The surface in question was a patch on a polyketide cyclase where a short helical stretch, some strand residues and the neighbouring loops come together. The binder was a 65-residue minibinder.

The target, possibly one domain of the full protein: MQKLEQTKNSITITINKPIDEVFKFTTNPAKTHLWIPSIKKEVADNYPPAVGTIYKNCGEDGQWDTYKVTEFIDNQLFTLSDLENNYNVRYSYHPINDQQTEMTYFEWVNEGALSNPFTEDIIGNLKLVLES

The starting binder: QLIKKPPSYSLEELKEAFEEGQYASVVESFDLLDELDIEDPDYQEKAKALAKELIEEYEEEEAAQ

Predicted complex (target, then binder):
């Protein structure tokens, strides 16, 4: 239980994989269910995506949530925002070297509080799946 | 015949999604997303083509009843 209202959340992790592999995996909607426990399915209108591409996902309740890509730079930046432009998540990627990538998962809301901020455990799932 | 299960969206909802470019959503509503390869360089064009065929087939089935 959080005692304080949280409007943003930032988690940085090192993944022992080349940046193009990390970027491709994290943008691929067919892979999201492998590491985000709350997501059962995800689809995207285009792949690779571009600014304006629509992603949709749902969990076990079958209720689809819709997002749009608001920032996209190959191997650097991938940002999804809800249609009201309130909830946002930004993936940032930086090569440490040819075999290691630093990735920052940054989520925020412009109004209210984050409902279910990502944990170190969820981001750790990504590292485990990618490095397997 | 492409359709194996009725779609999760109505015909009107399918047409609206298609007009908005949401082709993968259309295909998924028929539970056929596995027919598409997200890593295919032609994914967008193939998703559009399959979505169009599914809607046309479903519309014909509805009209025949």

On the target, the patch comprised helical Pro29 to Lys31, strand residues Lys41 to Ala44 and Lys56, and loop residues Asn28, Asp45 to Tyr47 and Trp64. All structures and outcomes here were computed by a structure prediction model, with no experimental check. Each variant put one substitution into the baseline, meaning the best design up to that point. The starting binder could not be placed on the target with confidence.

Q44P replaced Gln44 in the binder's third helix, which had no assignable contacts. Against the baseline, it was predicted to make a poorer binder. The placement stayed uncertain, though proline's tendency to disturb helices may have contributed.

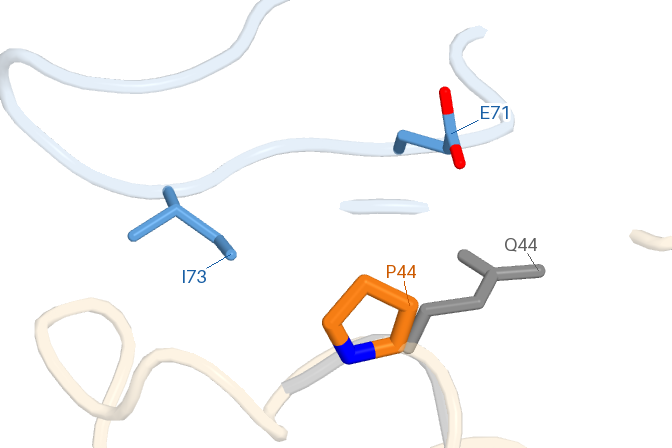
Q44P near target Glu71 and Ile73, with the old binder overlaid on the new pose, the old side chain gray, the new one orange and target residues blue. Only one of the repeated predictions is pictured each time, with dashes for its possible hydrogen bonds; the text counts only contacts that most of the models share.

E28Y exchanged Glu28 in the binder's second helix, also without known partners, for an aromatic residue. This variant was modelled as binding more weakly than the baseline. No reliable interface emerged to explain why.

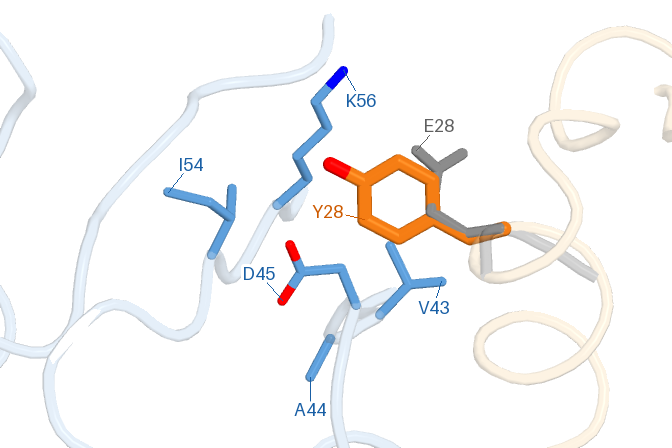
E28Y near target Val43, Asp45 and Lys56, with the old binder overlaid on the new pose.

Q22T put a shorter, branched side chain at binder loop residue Gln22, whose contacts were undefined. In silico, affinity declined relative to the baseline. Lost reach was a possible cause, but the docking was too doubtful to tell.

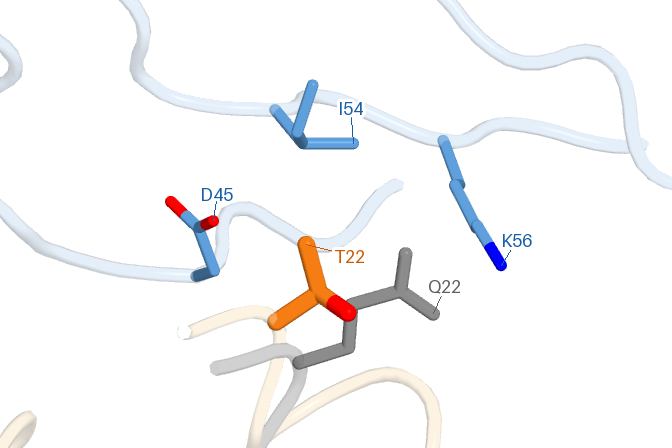
Q22T beside target Asp45, Ile54 and Lys56.

E39A removed the carboxylate of Glu39, a binder loop residue with no established partner. The predicted result for binding was a loss relative to the baseline. The complex remained unresolved, and so did the reason.

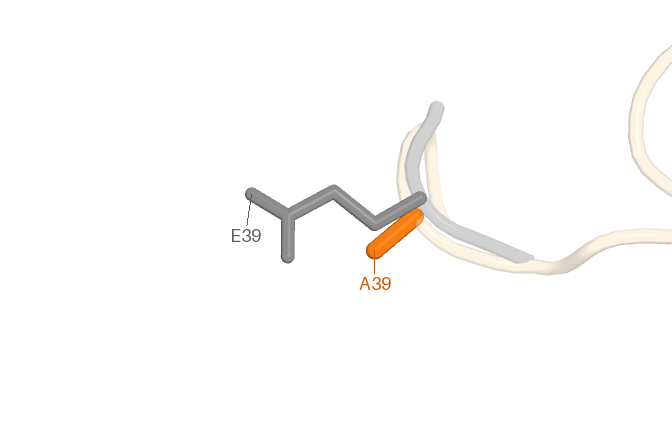
E39A with the old binder overlaid on the new pose and no target residue near enough to draw.

S25R introduced a long, positive side chain at Ser25 of the binder's second helix, whose neighbours on the target were unknown. It was predicted to leave the binder worse than the baseline. No arginine contacts could be trusted.

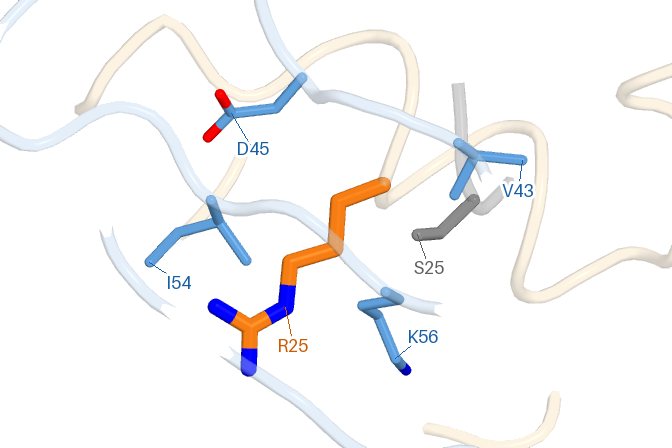
S25R beside target Val43, Asp45, Ile54 and Lys56.

Y43V traded Tyr43 of the binder's third helix, with no defined contacts, for a small hydrophobic residue. Computed binding was weaker than the baseline's, and the variant found no convincing position on the target.

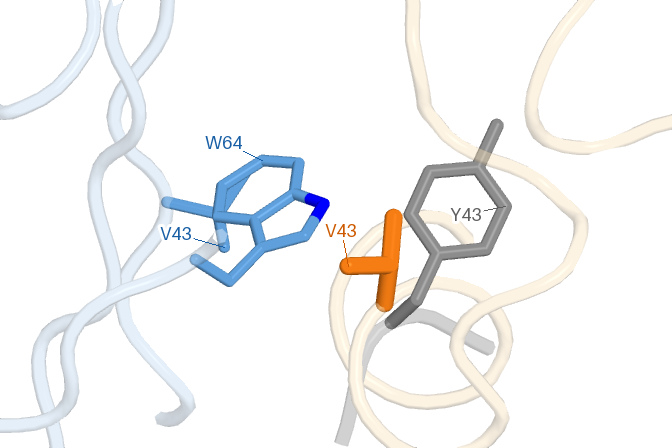
Y43V near target Val43 and Trp64, with the old binder overlaid on the new pose.

Y43Q replaced the same tyrosine with a flexible polar residue. Predicted affinity fell below the baseline, again without a dependable pose. Since both hydrophobic and polar replacements lost ground, the ring itself may have been useful.

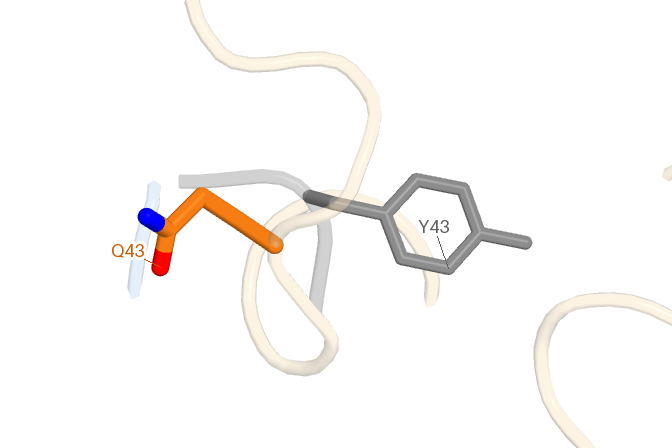
Y43Q with the old binder overlaid on the new pose and no target residue within drawing range.

I38P, still on the unchanged starting sequence, altered binder loop residue Ile38, which had no assignable contacts. The modelled result was a gain in binding, and this variant became the baseline. The binder now had a credible pose, with Pro38 resting against target Asn28, Pro29, Ala30 and Tyr47. Proline restricts its own backbone and often sits well against aromatic rings, so it plausibly both steadied the loop and fitted this surface.

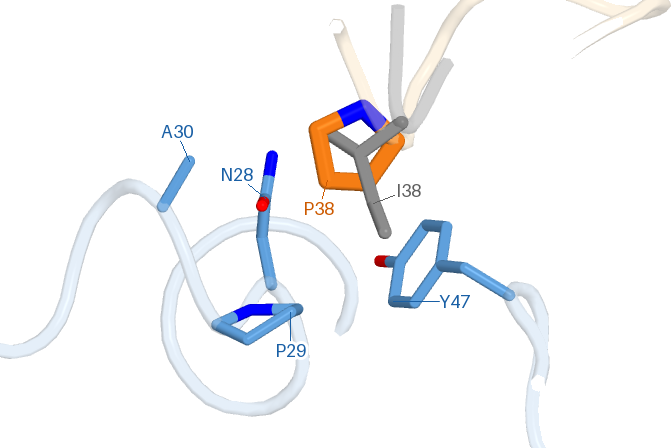
I38P beside target Asn28, Pro29, Ala30 and Tyr47.

E28V replaced binder Glu28, which in this pose lay against target Lys41, Val43 and Trp64 and formed a salt bridge with the lysine. It was predicted to give a far poorer binder than the baseline. The placement became unreliable, probably in part because valine has neither the charge nor the reach to pair with that lysine.

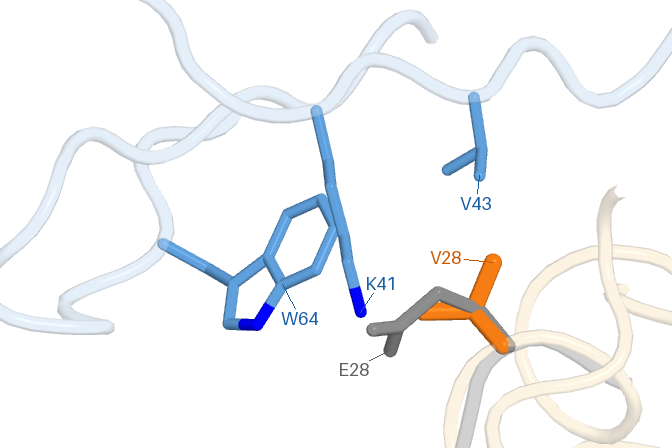
E28V overlaid on the earlier design's pose, near target Lys41, Val43 and Trp64.

Q22S shortened binder Gln22, which hydrogen-bonded to target Lys56. This variant was expected to bind much more weakly than the baseline, and it had no trustworthy pose. Serine can form hydrogen bonds, but only close to its own backbone. Together with the earlier threonine result, this suggested that length mattered here.

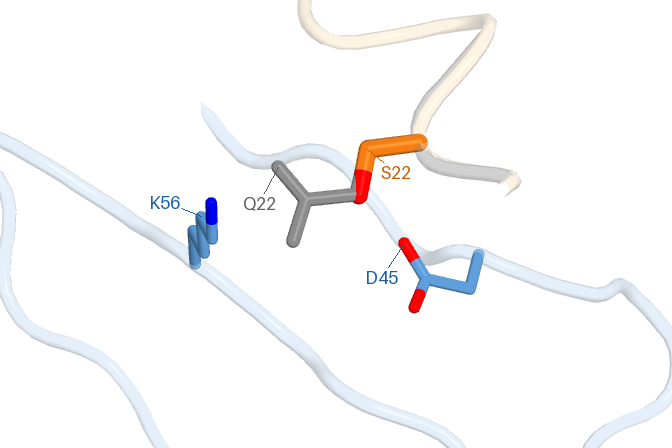
Q22S overlaid on the earlier design's pose, near target Asp45 and Lys56.

S25Y enlarged binder Ser25, which only grazed target Val43 and Lys56. In silico, affinity improved over the baseline, and Tyr25 was carried forward alongside Pro38. The tyrosine packed against target Val43, Lys56 and Trp64, while binder Tyr9 gained a hydrogen bond to that tryptophan. A broad ring likely suited the nonpolar surface formed by the valine, the indole and the lysine's carbon chain.

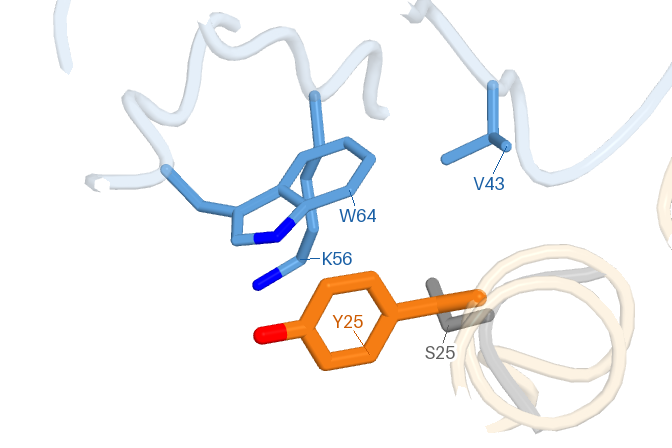
S25Y beside target Val43, Lys56 and Trp64.

Y25V put valine in place of that binder ring, which spanned target Val43, Lys56 and Trp64. The computed result was a large loss in binding relative to the baseline. The pose was no longer dependable. Hydrophobicity alone seemed insufficient, perhaps because valine is short and its branching is unfavourable in a helix.

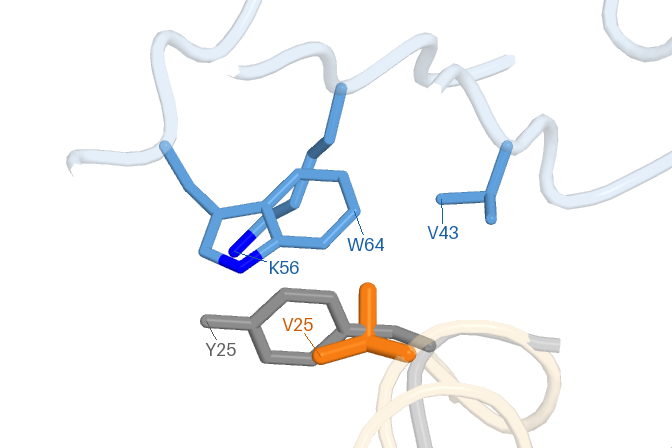
Y25V beside target Val43, Lys56 and Trp64.

P38I restored the original isoleucine where binder Pro38 met target Asn28, Pro29, Ala30 and Tyr47. Against the baseline, it was predicted to leave a much poorer binder. Isoleucine kept only Pro29 and Tyr47 of those partners, and binder Tyr43 lost its packing against target Asn46 and Tyr47. That knock-on effect suggested that the proline also helped position the third helix.

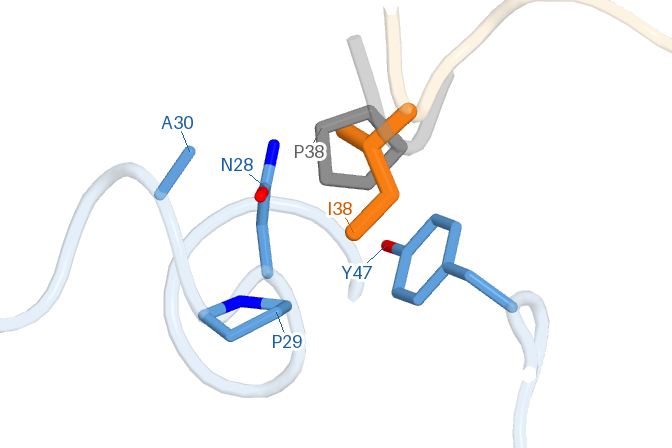
P38I beside target Asn28, Pro29, Ala30 and Tyr47.

L33R placed a charge at binder loop residue Leu33, which leaned on target Val43. The variant was modelled as binding more weakly than the baseline. Arginine merely brushed target His33, Lys40, Lys41 and Glu42. It apparently gave up a useful hydrophobic contact for glancing ones, and the nearby lysines may have repelled it.

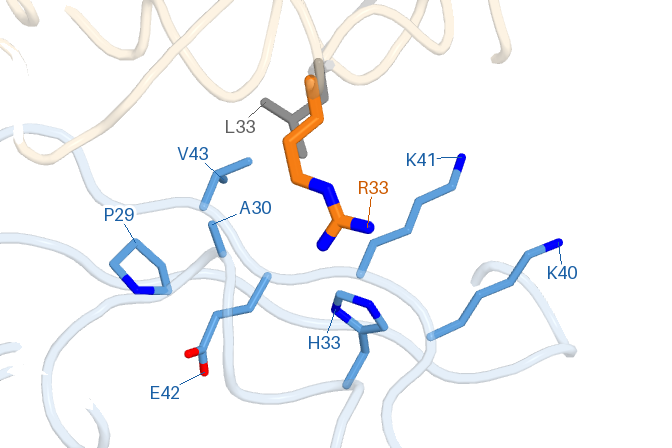
L33R among target His33, Lys40, Lys41, Glu42 and Val43.

E28M swapped in a long, neutral side chain for binder Glu28, which touched target Trp64 and was salt-bridged to target Lys41. Predicted affinity dropped sharply from the baseline, and the docking became uncertain. Methionine has the reach that valine lacked, so the negative charge, absent from all the replacements tried here, looked like the important feature.

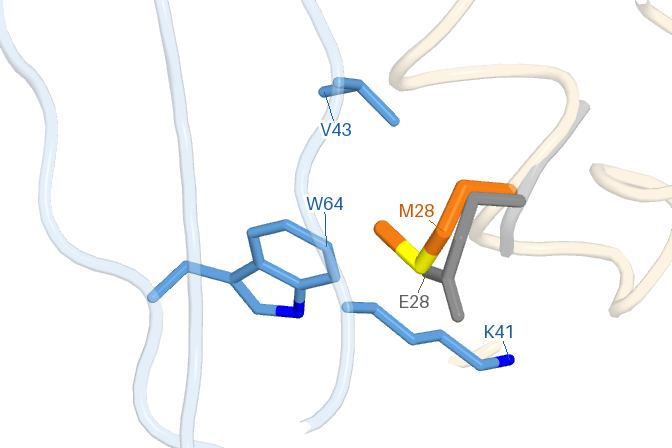
E28M beside target Lys41, Val43 and Trp64.

Y25D put a short acid where binder Tyr25 covered target Val43, Lys56 and Trp64. The prediction for binding was a heavy loss against the baseline, with no reliable placement. Aspartate might in principle pair with the lysine, but it would offer little packing and be costly to strip of water beside the nonpolar residues.

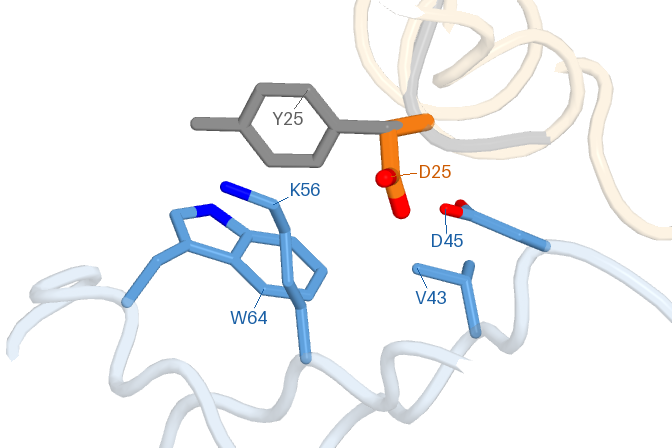
Y25D overlaid on the earlier design's pose, near target Val43, Asp45, Lys56 and Trp64.

Q44N trimmed a methylene from binder Gln44, which sat against target Asn46. It was predicted to make a better binder than the baseline and was kept. Asn44 retained that contact and added a hydrogen bond to the backbone of target Tyr47, although binder Asp31 lost its salt bridge with target Lys41. The shorter amide probably lined up with the backbone well enough to outweigh that cost.

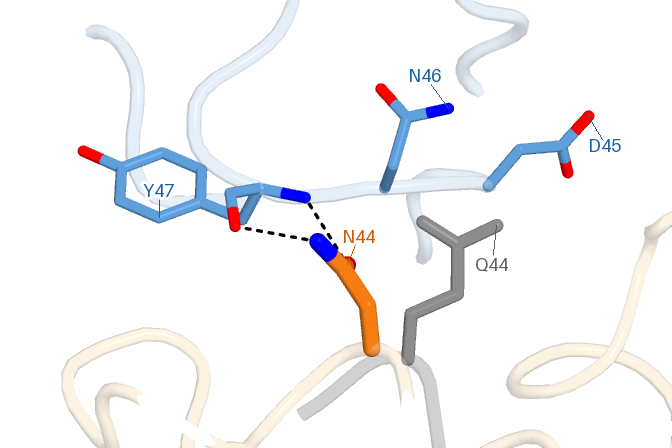
Q44N beside target Asp45, Asn46 and Tyr47.

Y25E replaced binder Tyr25, still lying on target Val43, Lys56 and Trp64, with the longer acid. Computed binding was far weaker than the new baseline's, and the pose could not be trusted. Extra reach apparently did not make a carboxylate suitable. Serine had supported a pose here, so the acids and valine may have brought penalties of their own beyond removing the ring.

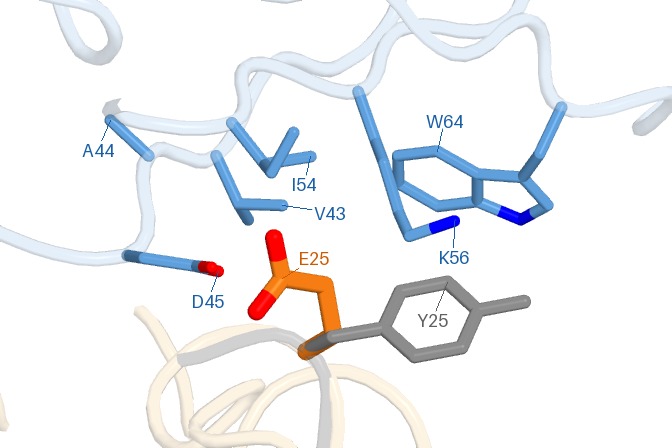
Y25E overlaid on the earlier design's pose, near target Val43, Asp45, Lys56 and Trp64.

A24R lengthened Ala24 of the binder's second helix, whose methyl group touched target Val43. In silico, affinity declined steeply relative to the baseline. No dependable pose remained to show why, but arginine may have been too bulky where the helix approached the strand, or unwelcome near target Lys56.

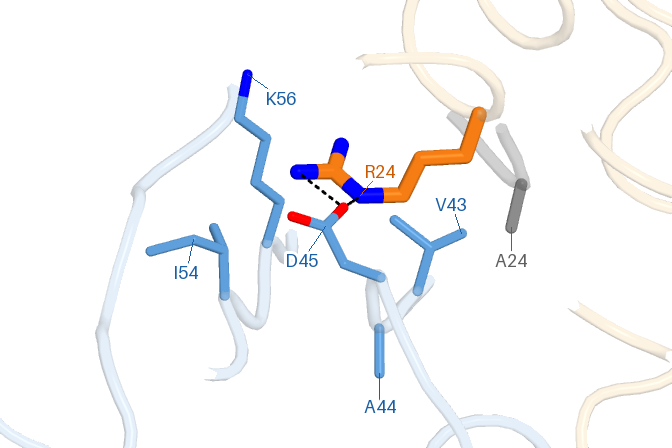
A24R beside target Val43, Ala44, Asp45, Ile54 and Lys56.

The best design overall combined I38P, S25Y and Q44N. It was predicted to bind far better than the start and had a confidently modelled interface.

Its sequence: QLIKKPPSYSLEELKEAFEEGQYAYVVESFDLLDELDPEDPDYNEKAKALAKELIEEYEEEEAAQ

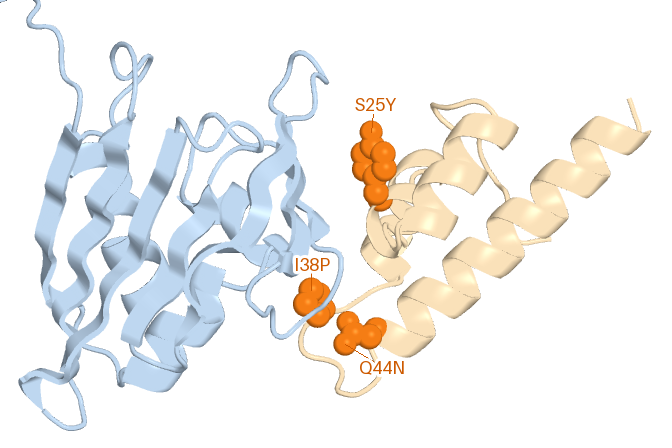
The whole final complex, with the target pale blue, the binder pale orange and the side chains changed by S25Y, I38P and Q44N as orange spheres.

For this target, the predictions favoured covering the surface around its Val43 and Trp64 with an aromatic ring at binder position 25, a small residue at 24 and a hydrophobic one at 33. At the edges, they favoured glutamate at binder position 28 to pair with target Lys41, and a long polar side chain at 22 to reach target Lys56. In the final model, that glutamine's contact was packing rather than a hydrogen bond.

On the other side of the patch, they favoured proline at binder position 38, against target Asn28 to Ala30 and Tyr47, followed by Glu39, which hydrogen-bonded to target Asn28. In the binder's third helix, they preferred Tyr43, which lay against target Asn46 and Tyr47 and hydrogen-bonded to the backbone of target Ala44, and the short amide of Asn44, which bonded to the backbone of target Tyr47.

In the binder, the predictions argued most strongly against removing the charge at 28, putting valine or an acid at 25, shortening 22 to serine, returning 38 to isoleucine and placing arginine at 24. Arginine at 33 carried a smaller predicted cost. The case for keeping 39 and 43 was less secure, because they were varied only before the binder had a reliable pose.